The target was a YCII-related domain-containing protein from the Terrabacteria group.

Target sequence: MKYALLIYAAPGTSPLPDAELGEAWVAYGRSAKQAGILLGAEQLAGADTATSVRVRGGERLLTDGPFLETKEHLLGFFLIDVPDLDTALEWAARMPNTAYGVTEVRAVRTGTRWQAALA

Starting minibinder: SEEERKAIAKKLNKLISALSNPYIRKKLSDKKWEKIAKVVEKLIELLEKYAVTEAEKAQAETFKAAFKIIKALRAQ

The predicted pose of the binder on its target:
Amino acid sequence: MKYALLIYAAPGTSPLPDAELGEAWVAYGRSAKQAGILLGAEQLAGADTATSVRVRGGERLLTDGPFLETKEHLLGFFLIDVPDLDTALEWAARMPNTAYGVTEVRAVRTGTRWQAALA
Amino acid sequence: SEEERKAIAKKLNKLISALSNPYIRKKLSDKKWEKIAKVVEKLIELLEKYAVTEAEKAQAETFKAAFKIIKALRAQ
Repeated sequence: MKYALLIYAAPGTSPLPDAELGEAWVAYGRSAKQAGILLGAEQLAGADTATSVRVRGGERLLTDGPFLETKEHLLGFFLIDVPDLDTALEWAARMPNTAYGVTEVRAVRTGTRWQAALA
Repeated sequence: SEEERKAIAKKLNKLISALSNPYIRKKLSDKKWEKIAKVVEKLIELLEKYAVTEAEKAQAETFKAAFKIIKALRAQ
């Protein structure tokens, strides 16, 4: 089953210097790859670089920043393939951000109409 | 054995998951924290020592990194 692990933390809340946090993420990513469960992962640029887009009355409306003003910002994601939710939660618990931020675990829908159309 | 290594990893996941909760970390006395931390460190050491596959070695590194973060948060 596929799960998205959505990585959140508030700016400046990491208890480790950036270099050591980076090493922790490398170790995590290598573990997921070696376990054969990694489908993809990306680290996002800072939330201050985000642009939100809406269309209203045929007009494209652009807003600087992320859609939601929240204390914890979306930092990146992993896409994993594991047997069940309990296994996905075990992987989320090992993520470096989970102890000071949040990792949201969400099952990926399968067999959707748009997936069939794109095959 | 592979079953023993898997059991150790499972126990580490439970401990790391619990200790990632700041409410639980704040409730632990220093004595209980030291006892639990010694258990976590011993289990990680066993995984490192007896890891056979590259997946097992990488898993041990991940637990070590996760616990390093937890220790830093506790010290705050």

All structures here were modeled, so every effect on binding should be read as a prediction rather than a measurement.

The first design carried A66→Y in the binder's helix 4, where alanine only grazed the target's R94. It ranked level with the start and was not kept. Tyrosine reached target R94, M95, P96 and A99 and hydrogen-bonded to T98, but binder N13, S20 and T62 lost packing, which may have canceled the gain.

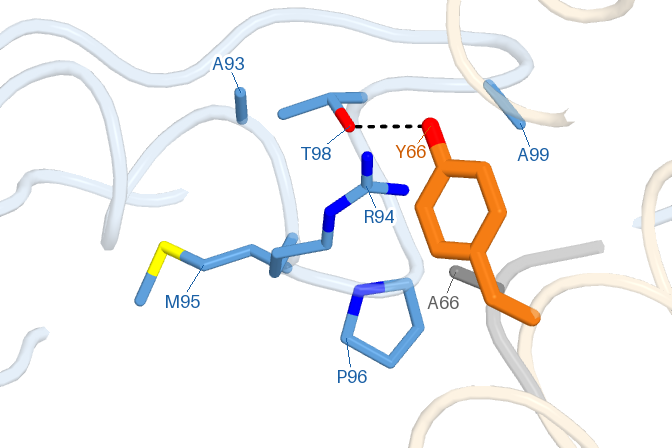
A66→Y beside target R94, M95, P96, T98 and A99, with the old side chain gray, the new one orange and target residues blue. Here and below, any dashes link polar atoms that lie close in one sampled model; the text follows the consensus of the predictions, so the two can differ.

F63→V replaced a helix 4 ring that rested against target R94. The design ranked lower than the start. It could not be placed reliably on the target, so the idea that valine was too short to cover the arginine remained an inference.

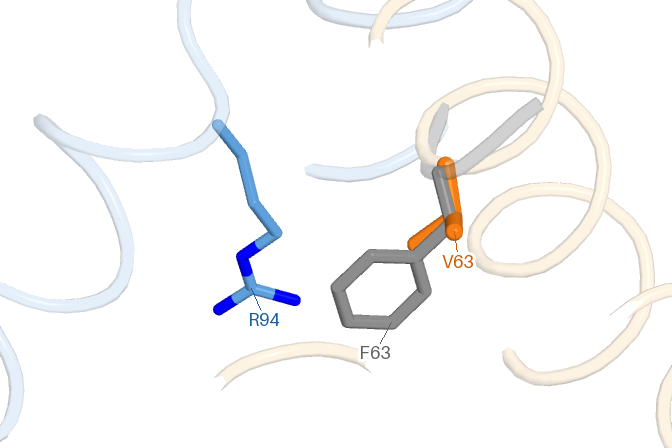
F63→V near target R94.

N13→S/S20→L altered helix 1, where N13 touched target E90 and hydrogen-bonded to R94, and S20 touched target A99. The ranking fell far below the start's. No dependable model of the complex emerged, and the effects of the two replacements could not be separated.

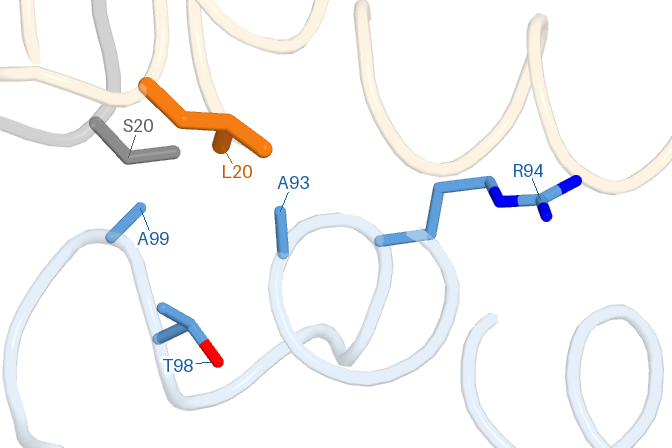
S20→L with target A93, R94, T98 and A99.

I69→R changed a helix 4 residue nestled among target P15, L16, P96 and Y100. This design ranked far lower, and its position on the target was uncertain. A long, charged side chain was probably a poor fit for that largely nonpolar patch.

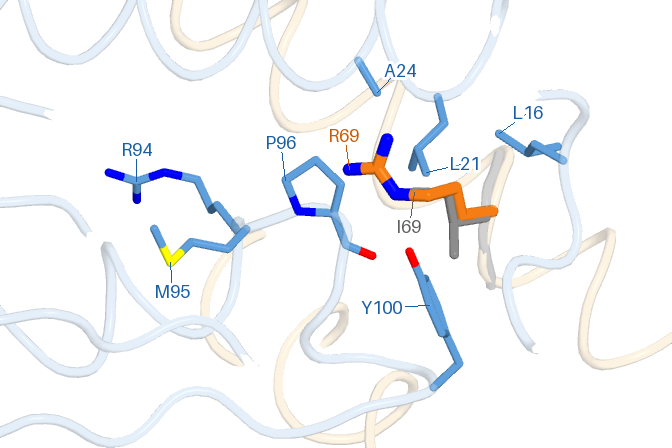
I69→R, overlaid on the earlier design's pose, among target L16, P96 and Y100.

In Q59→E, the original helix 4 glutamine made only slight contact with target S31. The design ranked higher and became the best design so far. Glutamate formed a salt bridge with target R94, an attraction between opposite charges that apparently outweighed the loss of binder N13's hydrogen bond to that arginine.

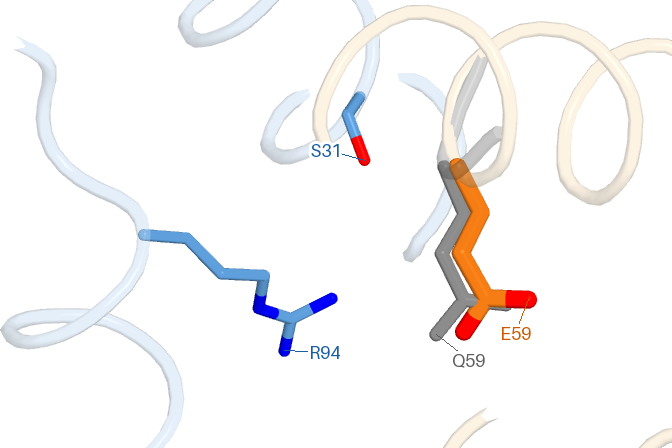
Q59→E with target S31 and R94.

E59→S replaced the glutamate paired with target R94. It ranked lower, so E59 stayed. Serine merely brushed target S31 and R94, although binder K68 gained contact with target L16. With both neutral residues ranking below glutamate, the negative charge seemed to be what mattered.

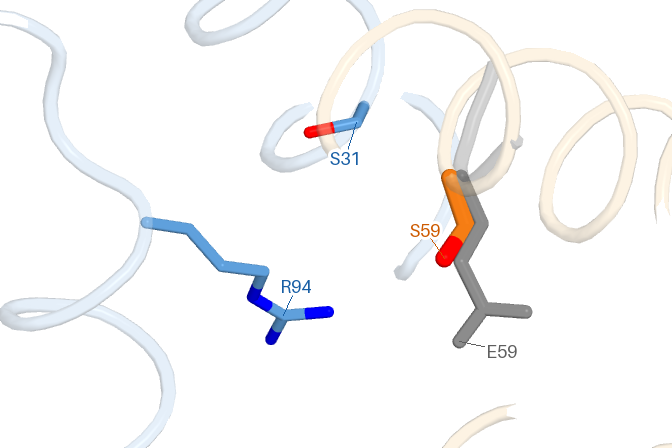
E59→S with target S31 and R94.

F63→D put an acid in place of the ring lying against target R94. The result ranked below the best design so far. Aspartate scarcely reached the arginine, and binder T62 lost its contact there too, while K68 gained one with target L16. Like valine, aspartate probably lacked the ring's reach and broad surface, and its charge found no partner.

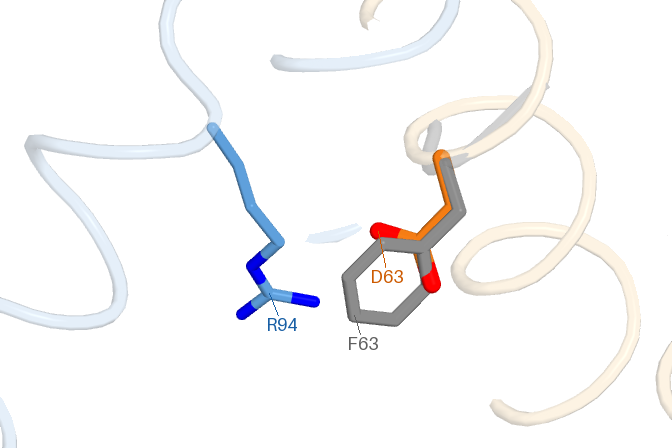
F63→D near target R94.

T62→N changed a helix 4 threonine that hydrogen-bonded to the backbone of target A27 and touched Y28 and R94. It ranked far higher and took over as the best design so far, now carrying E59 and N62. Asparagine lay against target Y28, S31 and R94 and hydrogen-bonded to the R94 backbone. Its amide, extending farther than threonine's hydroxyl, probably suited the geometry better.

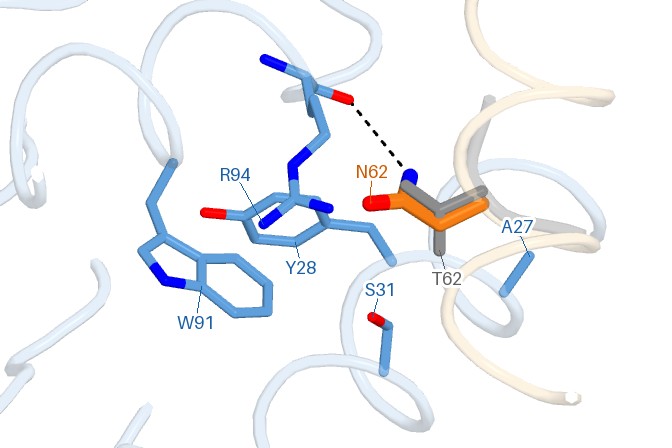
T62→N among target A27, Y28, S31 and R94.

E61→Y/A66→G replaced two helix 4 residues with only faint contacts at this stage, E61 with target A27 and R30, and A66 with R94. The pair ranked far lower. Tyrosine settled against target A27, while glycine made no lasting contact. Binder N62 gained contact with A27 but lost its packing against R94 and traded the backbone hydrogen bond for another to that residue, and N13 left target E90. Glycine may have loosened the helix, though neither replacement was tried alone.

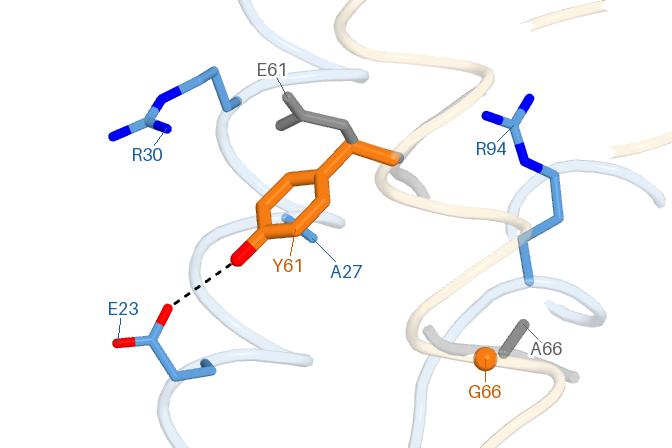
E61→Y/A66→G with target A27, R30 and R94.

K11→R/N13→D paired a helix 1 position that had no persistent target contact with one that touched target E90. This design dropped far down the ranking. R11 remained unengaged, and D13 formed a salt bridge with target R94 but sat close to the similarly charged E90. Binder N62 lost its hold on R94, and binder R25 lost its hydrogen bond to the backbone of target A99. Repulsion from E90 was a plausible cause, although R11 could not be ruled out.

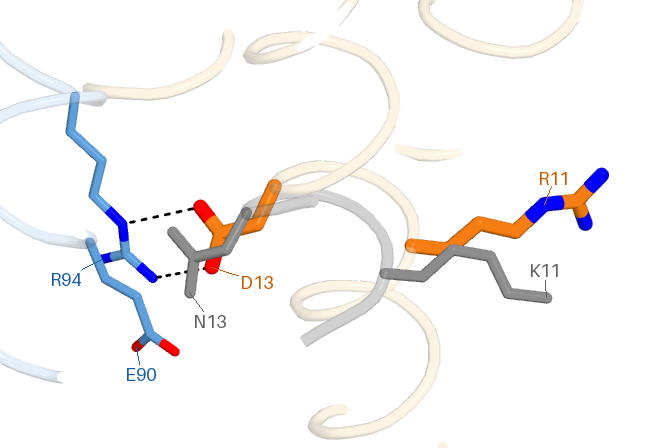
K11→R/N13→D with target E90 and R94.

A58→N/E61→W enlarged two helix 4 residues: A58 sat against target R30, S31 and Q34, and E61 skimmed A27 and R30. The design ranked lower. N58 kept alanine's neighbors, W61 spread over target V26, A27 and R30, and binder N62 gained a hydrogen bond to target R94. These added contacts did not explain the decline.

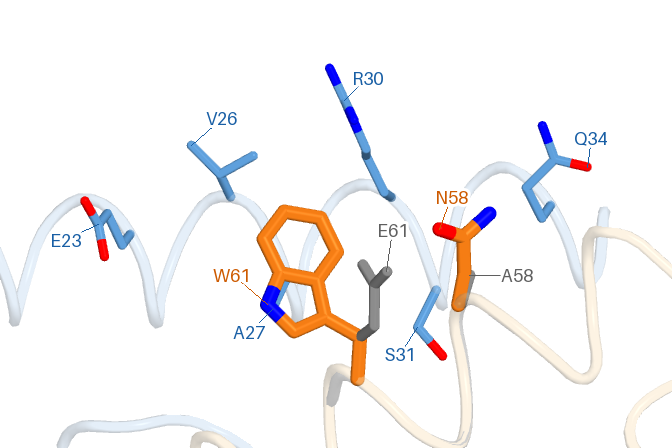
A58→N/E61→W with target V26, A27, R30, S31 and Q34.

I16→S/K68→F replaced a helix 1 isoleucine that lightly touched target A93 and a helix 4 lysine that formed a salt bridge with target E20. It ranked far below the best design so far. The model gave no trustworthy arrangement of the two chains. Phenylalanine could not supply the salt bridge, and serine may have weakened the binder's own packing, so either could have contributed.

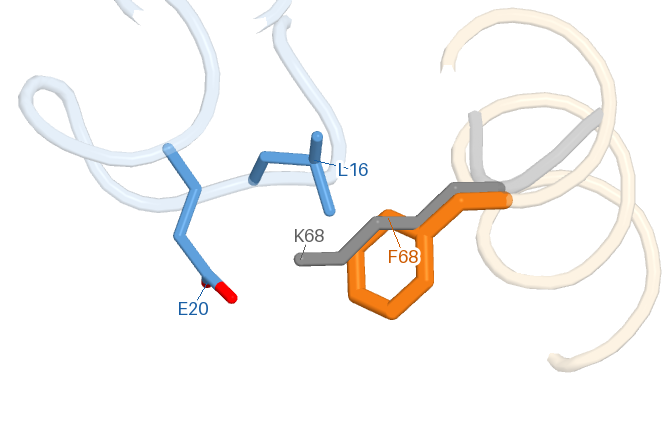
K68→F, overlaid on the earlier design's pose, near target L16 and E20.

P22→K changed a helix 2 proline with no sustained target contact. The ranking was essentially unchanged, and proline was retained. Lysine also stayed clear of the target, which probably explained the indifference.

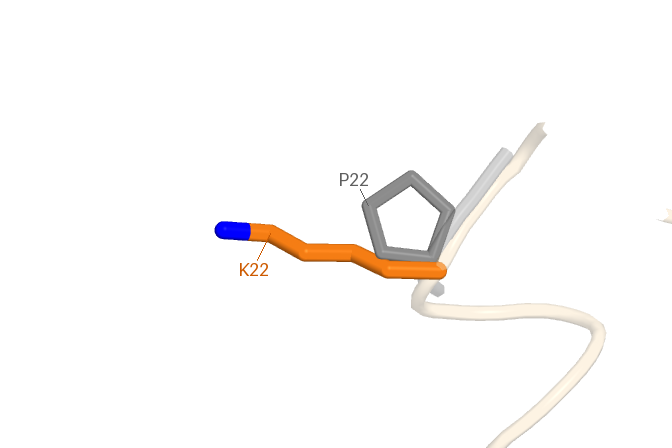
P22→K, with no target residue close enough to be drawn.

I69→V/L73→A shortened two helix 4 side chains. I69 touched target P15, L16, P96 and Y100, and L73 touched P15, A99 and Y100. The design ranked higher, and both replacements joined E59 and N62 in the best design so far. V69 kept P96 and Y100, while A73 kept only P15. Elsewhere, binder I16 and A66 came to rest against target R94, and binder S20 exchanged contact with target A99 for a hydrogen bond to the A93 backbone. Less bulk may have let the binder seat more closely, but the credit belonged to the pair.

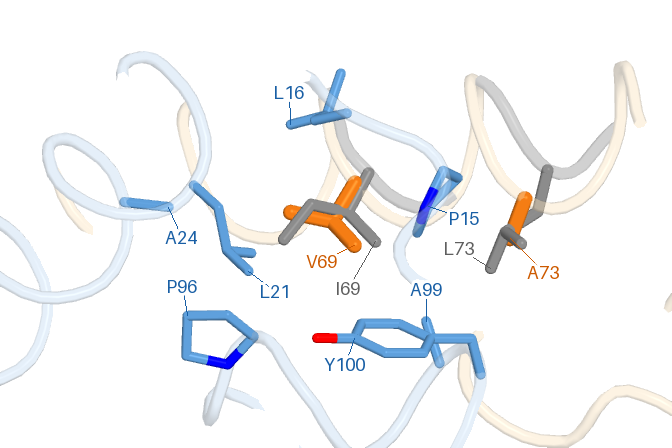
I69→V/L73→A among target P15, L16, P96, A99 and Y100.

K68→Y/A73→N replaced the lysine paired with target E20 and the alanine touching target P15. A far lower ranking followed. Y68 touched target L16 and hydrogen-bonded to E20, while N73 kept P15 and hydrogen-bonded to the A99 backbone. However, binder I16 lost target R94, and binder S20 gave up its A93 hydrogen bond while gaining contact with T98. Losing the charge pair, restoring bulk at 73, or both may have been responsible.

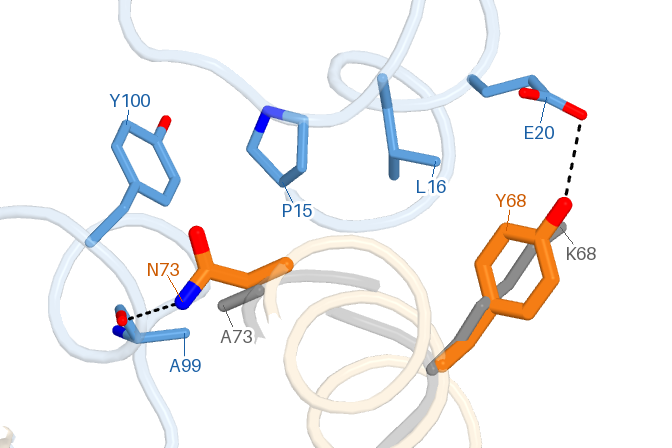
K68→Y/A73→N with target P15, L16, E20 and A99.

N13→Y put a ring where asparagine met target E90. This ranked lower than the best design so far. Tyrosine still touched E90, and binder E61 gained a salt bridge with target R30, but binder I16 and S20 lost their hold on target R94 and A93. The larger residue may have displaced helix 1.

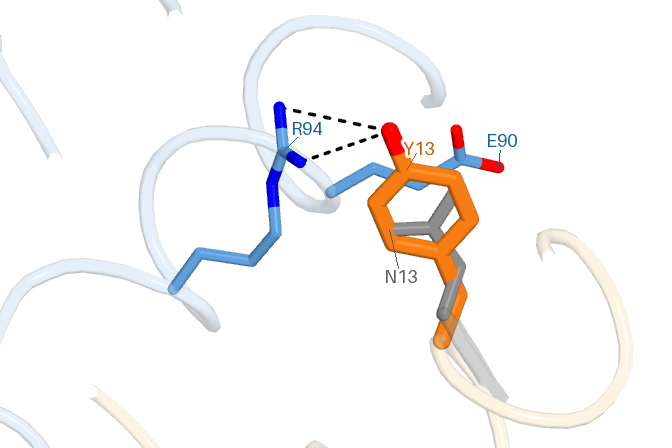
N13→Y with target E90 and R94.

N13→Y/N62→D changed both the asparagine beside target E90 and the one that touched target Y28, S31 and R94 and bonded to the R94 backbone. The combination ranked lower. Y13 touched target E90 and A93, binder K10 paired with E90, and binder I16 again lost R94. D62 added contact with target A27 and formed a salt bridge with R94 in place of the backbone bond. Since N13→Y also ranked lower alone, aspartate's own effect was unclear.

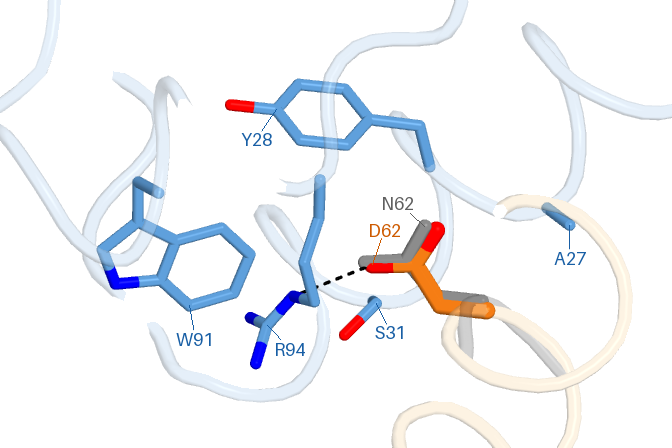
N62→D among target A27, Y28, S31 and R94.

The best design overall carried Q59→E/T62→N/I69→V/L73→A. It ranked far higher than the start, and its interface was predicted with confidence.

Final minibinder: SEEERKAIAKKLNKLISALSNPYIRKKLSDKKWEKIAKVVEKLIELLEKYAVTEAEKAEAENFKAAFKVIKAARAQ

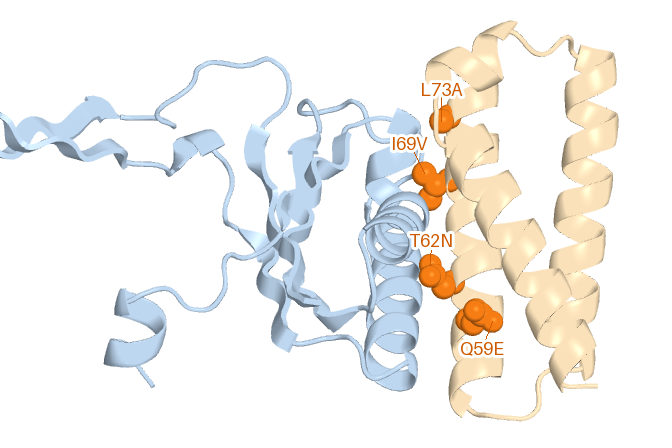
The final complex, with the target pale blue, the binder pale orange and side chains that differ from the start as orange spheres.

The predictions favored a binder whose helix 4 surrounded target R94 with complementary chemistry: glutamate at 59 for its charge, asparagine at 62 for its backbone, and phenylalanine at 63 against its surface. Farther along, they favored lysine at 68 opposite target E20, and small nonpolar residues at 69 and 73 facing target P15, P96 and Y100, although these positions were judged mostly through paired replacements. Binder A55 and A58 supplied contact around target R30, S31 and Q34. In helix 1, asparagine remained the preferred residue at 13 beside target E90, with binder I16 and S20 meeting target R94 and A93, while binder R25 in helix 2 bonded to the backbone of target A99.

The predictions argued against arginine at 69, short side chains at 63, neutral residues at 59 and tyrosine at 13. Less certainly, they disfavored an acid at 13, glycine at 66 and aromatic residues at 61 or 68. Extra contacts alone did not improve predicted binding, and often came at the expense of those around target R94.